The site on acylphosphatase poses a mixed chemical problem. A helix and a neighbouring strand expose nonpolar side chains among acidic and polar ones, so a binder has to cover a greasy surface without stranding the charges and backbone groups around it.

Target sequence: MFRIHVMVSGDVQGVWFRISTQDKANELGLTGWVKNLFSNAVEIVAEGDMDNLALLAGWLQDGPPNATVDKISIEWEEKEESEFSSFEIHR

Starting nanobody: QVQLVESGGGSVQAGGSLRLSCAASGYAFSKFDMGWFRQAPGKEREGVAALNRKTGDTYYADSVKGRFTVSLDNAKNTVYLQMNSLKPEDTALYYCAAGIFTNDGSLRAKFYPYWGQGTQVTVSA

Backbone model:
């Protein structure tokens, strides 16, 4: 199983980004969290199967319809077990 | 699932050319940026070239700039590395990789979850 740590910046706050990410993660059976940062960025941590994480990563490049993603970075880490039981919105 | 298969490696004399191909498959290929990495015996794996799918921008290590060209054929889901003016120090196992990066991360392996098995390039003096 894998973890991704994602930073998304652009016009990504106030456009339902966090709720949409939670919906997508739940659809893909992924756990973790999403939160707004004080900067104009959204931070995501997700865990699960590598191929489902890749689908989430692909979706995050565009985000929900009203978002504009200027930059995205995604770091990958292999994990033995998940640290999360659900996908939550923080803050 | 993303799968990457390199081809086009081989032996060539210094000054020669080779073109590496990386056939990509899987449902996420169109969303991923592509990179080429290499590893010589006893050395760390290093980024060689990368292409950002969203912008079309290309990136090169200083050691290959002007000699190597990365390109992408979306219709064939294939990325290429054209290697010209090859030198003995280009001898390495070359890997195709797929991931998502920003400009400053384009040649950093930690942004690439998917890797091919590699194709050997040997450049003799």
């Amino acid at each position: 199983m894998f973890r991704i740590h994602v930073m998304v910046s652009g016009d990504v706050q106030g456009v339902w980004f966090r709720i949409s990410t939670q919906d997508k993660a739940n659809e893909l059976g992924l756990t973790g969290w999403v939160k707004n940062l004080f900067s104009n960025a959204v931070e995501i941590v997700a865990e699960g199967d590598m191929d489902n994480l890749a689908l989430l990563a692909g979706w995050l490049q565009d985000g929900p319809p009203n978002a504009t993603v200027d930059k995205i970075s995604i770091e990958w880490e292999e994990k033995e077990e998940s640290e999360f039981s659900s996908f939550e919105i923080h803050r | 699932q993303v799968q990457l298969v390199e081809s086009g490696g081989g032996s060539v004399q210094a000054g020669g050319s080779l073109r590496l191909s990386c056939a990509a498959s899987g449902y996420a290929f169109s969303k991923f940026d592509m990179g080429w990495f290499r590893q010589a015996p006893g050395k760390e794996r290093e980024g060689v070239a990368a292409l950002n799918r969203k912008t079309g921008d290309t990136y090169y290590a200083d050691s290959v700039k002007g000699r190597f060209t990365v390109s992408l054929d979306n219709a064939k889901n294939t990325v290429y590395l054209q290697m010209n003016s090859l030198k003995p120090e280009d001898t390495a196992l070359y890997y195709c990789a797929a991931g998502i990066f920003t400009n400053d991360g384009s040649l950093r392996a930690k942004f690439y979850p998917y890797w091919g098995q590699g194709t050997q390039v040997t450049v003799s003096a």

Numbering is sequential along each chain and follows no antibody scheme. At the start, the binder's CDR1 lies against the helix, CDR2 offers a lysine to the target's backbone, and CDR3 spans helix and strand. All structures and binding changes here are computed, and none has been checked by experiment. Each design makes its substitutions in the running best.

## Design 1: Y27K

Y27K leaves predicted binding about the same and is not kept. In CDR1, Tyr27 rests on the target's Leu55, whereas lysine finds no steady partner. The binder's Ala28 takes up contact with Leu55, which may offset the loss.

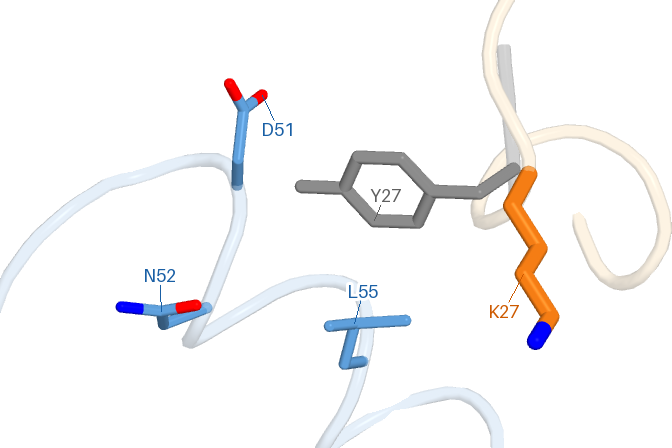
Y27K, with the old side chain gray, the new one orange, and target residues Asp51, Asn52 and Leu55 blue. The close-ups each come from a single predicted structure, whose polar contacts are dashed; the text follows the consensus of the predictions, so the two can differ.

## Design 2: K54Y

K54Y is predicted to impair binding and is dropped. Lys54 in CDR2 hydrogen-bonds to the target's backbone at Gln61 and Val69; the tyrosine variant cannot be placed reliably. A flexible amine probably reaches both carbonyls as a rigid phenol cannot.

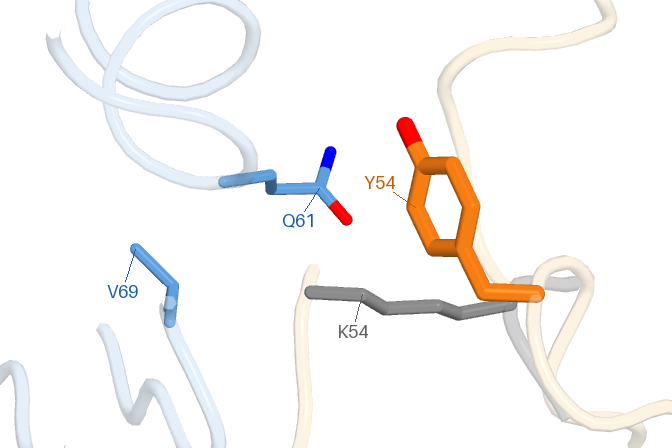
K54Y laid onto the earlier pose, beside target Gln61 and Val69.

## Design 3: I100F+K110M

With I100F+K110M, computed binding is essentially unchanged, so the start remains the running best. In CDR3, Phe100 keeps isoleucine's contacts with target Ala57, Gln61 and Ile74 and adds Gly58. Met110 still lies against target Glu75 but lacks lysine's salt bridge. A gain and a loss may cancel, or both may be minor.

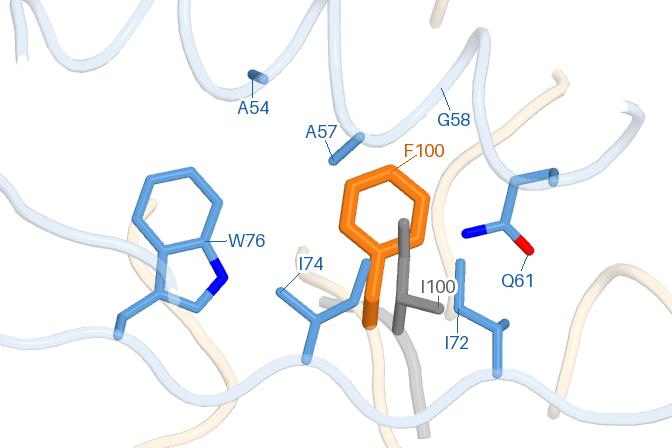
I100F among target Ala57, Gly58, Gln61 and Ile74.

## Design 4: P113G

P113G is predicted to bind more tightly and becomes the running best. Pro113 in CDR3 sits against target Trp76, while glycine only grazes that ring and Met50. The binder's Ile100 gains contact with target Ile72, and its Thr102 eases off target Ser73. Removing the proline ring may let the loop settle better along the strand.

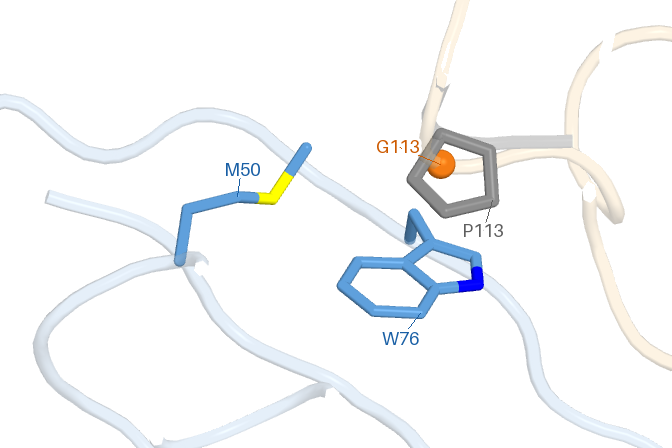
P113G beside target Met50 and Trp76.

## Design 5: Y112R

Y112R comes out far behind in the prediction and is discarded. The binder's Tyr112 only brushes target Trp76, so direct contacts do not explain why the variant has no dependable pose. The ring may support CDR3's own shape.

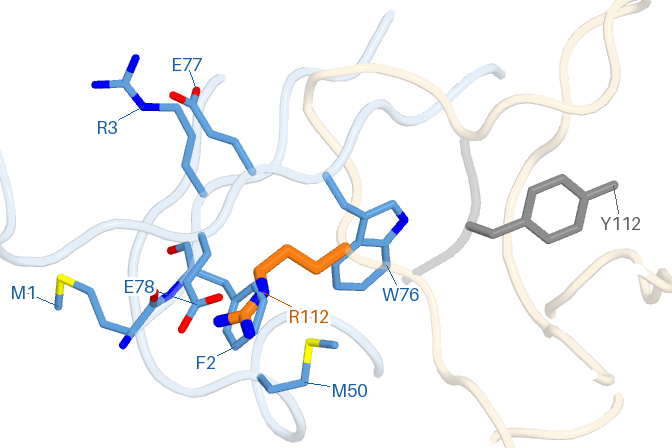
Y112R superposed on the earlier pose, near target Arg3, Met50 and Trp76.

## Design 6: F32Y+Y114L

With F32Y+Y114L, the modelled interface deteriorates sharply, and neither substitution is kept. Phe32 in CDR1 covers target Ala54, while Tyr114 in CDR3 covers target Met50 and Ala54 and hydrogen-bonds to Asp51 and the Met50 backbone. The variant's placement is uncertain, and either substitution could be responsible.

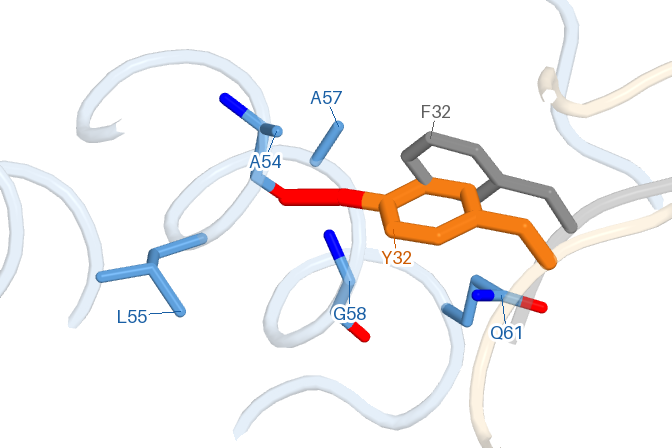
F32Y near target Ala54, Ala57 and Gly58.

## Design 7: A28V+Y114F

Computed binding goes up with A28V+Y114F, and both are carried forward. Binder position 28 has no steady target contact before or after. Phe114 gives up tyrosine's hydrogen bonds but adds target Trp76 to Met50 and Ala54. Elsewhere, binder Gln1 loses its packing against target Asp51, and binder Lys54 its bond to target Val69. A plain ring plausibly suits this nonpolar patch, though the two substitutions cannot be separated.

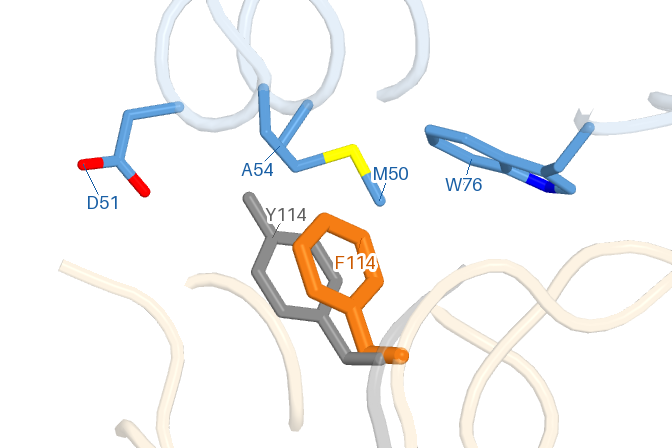
Y114F with target Met50, Asp51, Ala54 and Trp76.

## Design 8: G99M+T102S

G99M+T102S is predicted to bind much more weakly and is set aside. In CDR3, Gly99 and Thr102 only skim target Trp76 and Ser73, respectively, and the variant gives no trustworthy pose. Methionine may not fit where glycine sits, but the contacts do not settle this.

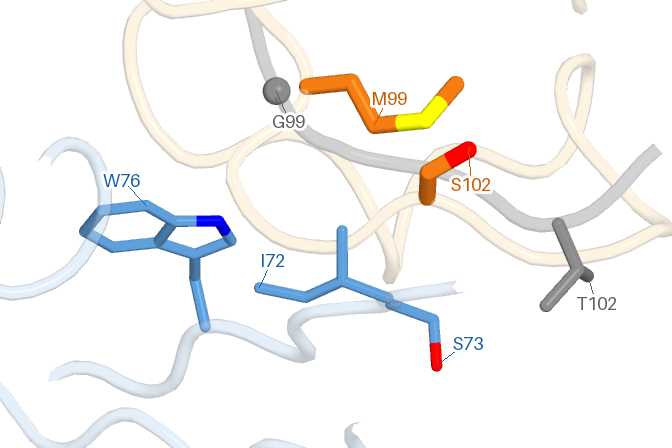
G99M+T102S laid onto the earlier pose, with target Ile72, Ser73 and Trp76.

## Design 9: F114W

F114W sends computed binding steeply down, so Phe114 stays. Tryptophan touches the same target residues, Met50, Ala54 and Trp76. However, binder Phe32 loses contact with Trp76, and binder Tyr27 loses its hydrogen bond to the target's Leu55 backbone. The larger ring seems to displace CDR1.

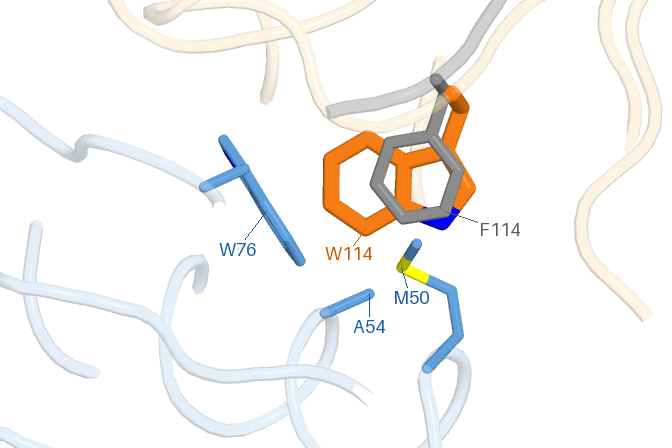
F114W against target Met50, Ala54 and Trp76.

## Design 10: F32Y

F32Y alone comes out behind in the prediction and is not adopted. The binder's Phe32 nestles against target Ala54, Ala57 and Trp76; tyrosine trades that packing for a hydrogen bond to the Ala54 backbone. The new bond apparently does not repay the lost nonpolar contact.

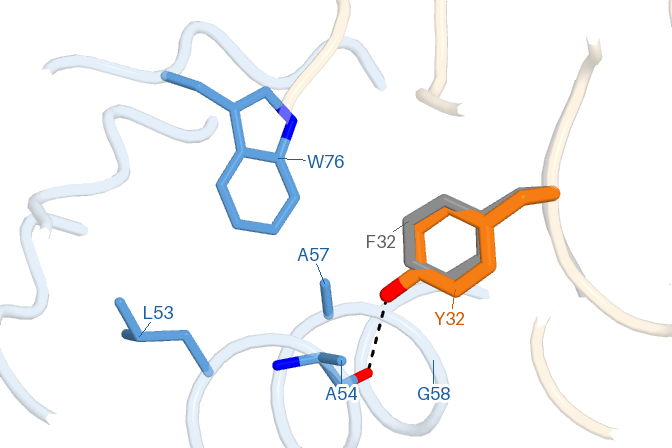
F32Y with target Ala54, Ala57 and Trp76.

## Design 11: K31N+F114Y

K31N+F114Y is predicted to impair binding, and the running best stands. In CDR1, Asn31 keeps the backbone hydrogen bond to target Gln61 but loses lysine's salt bridge to Asp62. The binder's Tyr114 regains its bond to target Asp51 and lets go of Trp76. Either exchange could contribute.

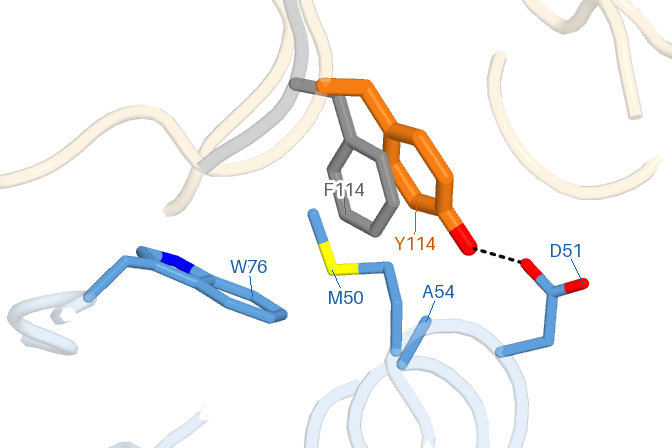
F114Y beside target Met50, Asp51, Ala54 and Trp76.

## Design 12: G113E

With G113E, the modelled interface deteriorates greatly, so glycine is retained. The binder's Gly113 lightly touches target Met50 and Trp76, and the variant has no convincing placement. Glutamate would probably crowd a charge against these nonpolar groups, on an already acidic face.

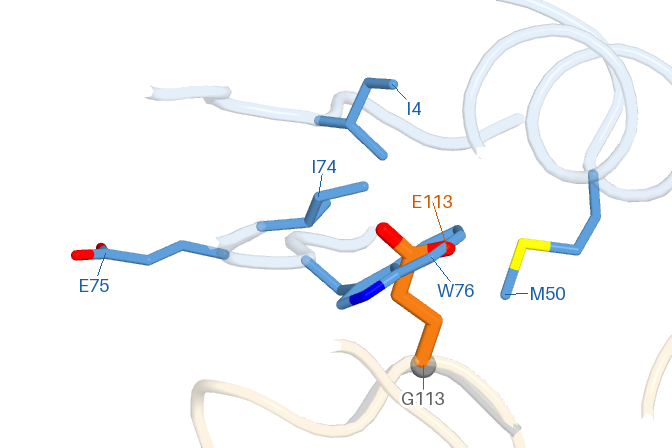
G113E overlaid on the earlier pose, near target Met50, Glu75 and Trp76.

## Design 13: F32V+K110Y

F32V+K110Y falls far behind in the prediction and is dropped. It removes the binder's Phe32 ring from target Ala54, Ala57 and Trp76, along with the Lys110 charge that pairs with target Glu75. No reliable pose emerges, and the cost cannot be divided between them.

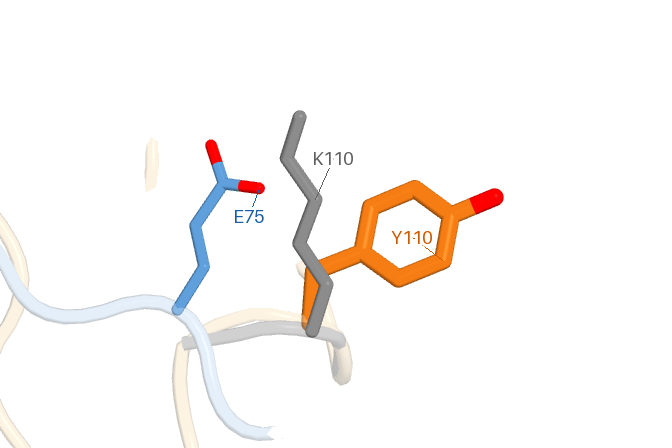
K110Y laid onto the earlier pose, beside target Glu75.

## Design 14: K110V

K110V is predicted to bind more weakly, so lysine stays. Valine preserves packing against target Glu75 and the main-chain hydrogen bond with Trp76, but the salt bridge goes, as does binder Phe32's contact with Trp76. Since methionine is tolerated in design 3, albeit alongside I100F, side-chain length may matter as well as charge.

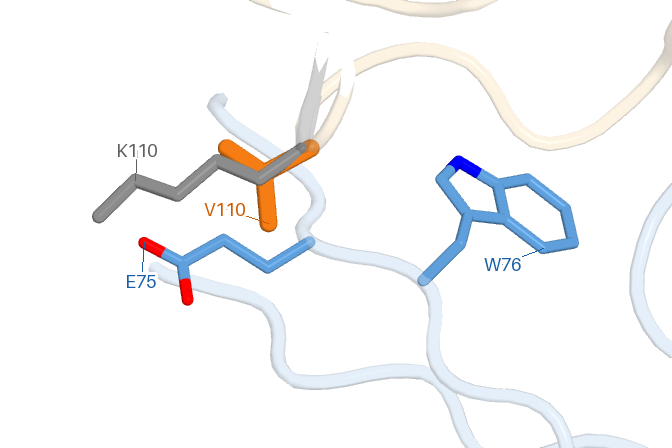
K110V with target Glu75 and Trp76.

## Design 15: I100M

With I100M, the modelled interface improves, giving a new running best. Like isoleucine, methionine contacts target Ala57, Gln61, Ile72 and Ile74 and pairs with the Ile74 backbone. The gains lie elsewhere: binder Tyr27 hydrogen-bonds to the target's Trp59 backbone, and binder Lys54 to target Gln61 and the Val69 backbone. An unbranched, flexible side chain may let the other loops seat better.

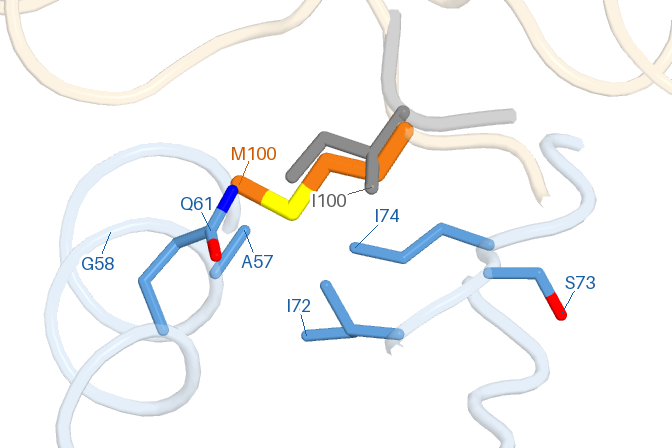
I100M among target Ala57, Gln61, Ile72 and Ile74.

## Design 16: M100V+K110R

Computed binding goes down with M100V+K110R, and neither is kept. The shorter Val100 holds target Ile72 and Ile74 but loses Ala57, Gln61 and the backbone pairing. Arg110 keeps the salt bridge to target Glu75 without lysine's packing. The binder's Tyr27 and Phe32 also lose contacts. Valine's shorter reach is a plausible cause, but arginine may share the cost.

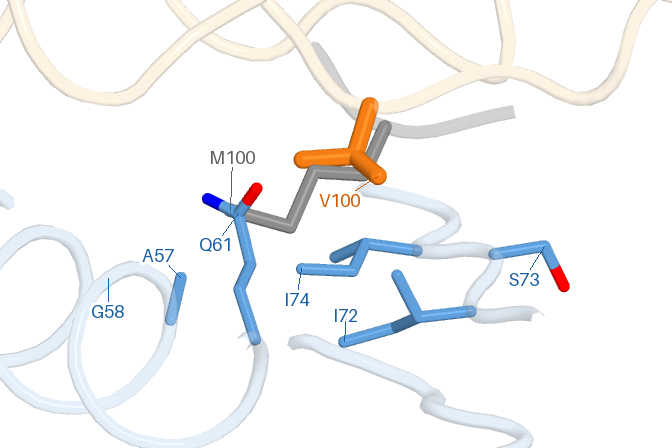
M100V among target Ala57, Gln61, Ile72 and Ile74.

## Design 17: F101N+G113W

F101N+G113W is predicted to impair binding severely and is discarded. The binder's Phe101 makes only glancing contact with target Ile72 and Ser73, as its Gly113 does with target Met50 and Trp76. The variant cannot be positioned with confidence. Crowding at 113 would fit the earlier results, though losing Phe101 may also matter.

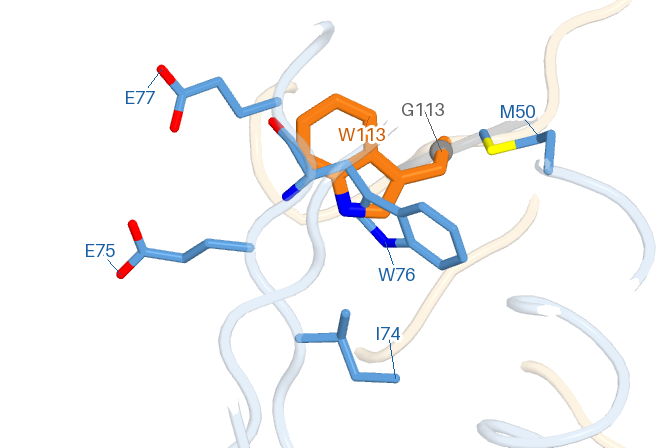
G113W superposed on the earlier pose, near target Met50, Glu75 and Trp76.

## What the target wants

The overall best is design 15, which carries A28V+I100M+P113G+Y114F. It is predicted to bind far more tightly than the start, with a confidently modelled interface.

Final sequence: QVQLVESGGGSVQAGGSLRLSCAASGYVFSKFDMGWFRQAPGKEREGVAALNRKTGDTYYADSVKGRFTVSLDNAKNTVYLQMNSLKPEDTALYYCAAGMFTNDGSLRAKFYGFWGQGTQVTVSA

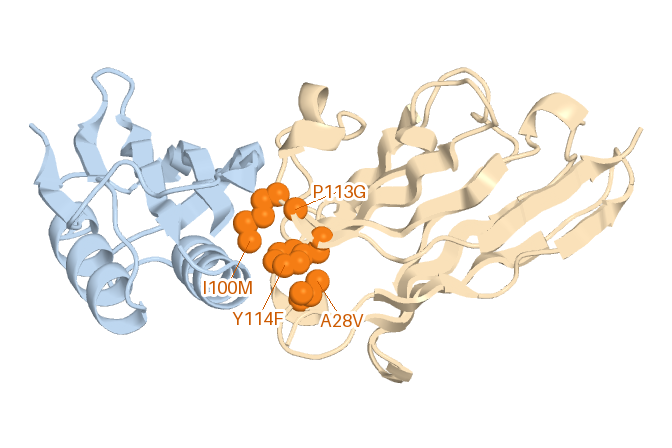
The final complex, with the target pale blue, the binder pale orange, and side chains that differ from the start as orange spheres.

The predictions favor a nonpolar core of closely matched size. Phenylalanines at binder positions 32 and 114 together cover target Met50, Ala54, Ala57 and Trp76, while a flexible methionine at 100 bridges helix and strand. Glycine is the preferred residue among those tried at 113.

Around that core, they favor binder lysines at 31 and 110 facing target Asp62 and Glu75, and at 54 reaching the target's backbone. The main chain at binder positions 100 and 110 pairs with the target's strand. Binder Tyr27 lies along the helix, although it is replaceable in the starting design.

They disfavor a hydroxyl on ring 32, a larger ring at 114, tyrosine at 54, valine at 110, and the charged replacements tried at 112 and 113. Those last two positions hardly touch the target, so sparse contact is no guarantee that a residue is free to change.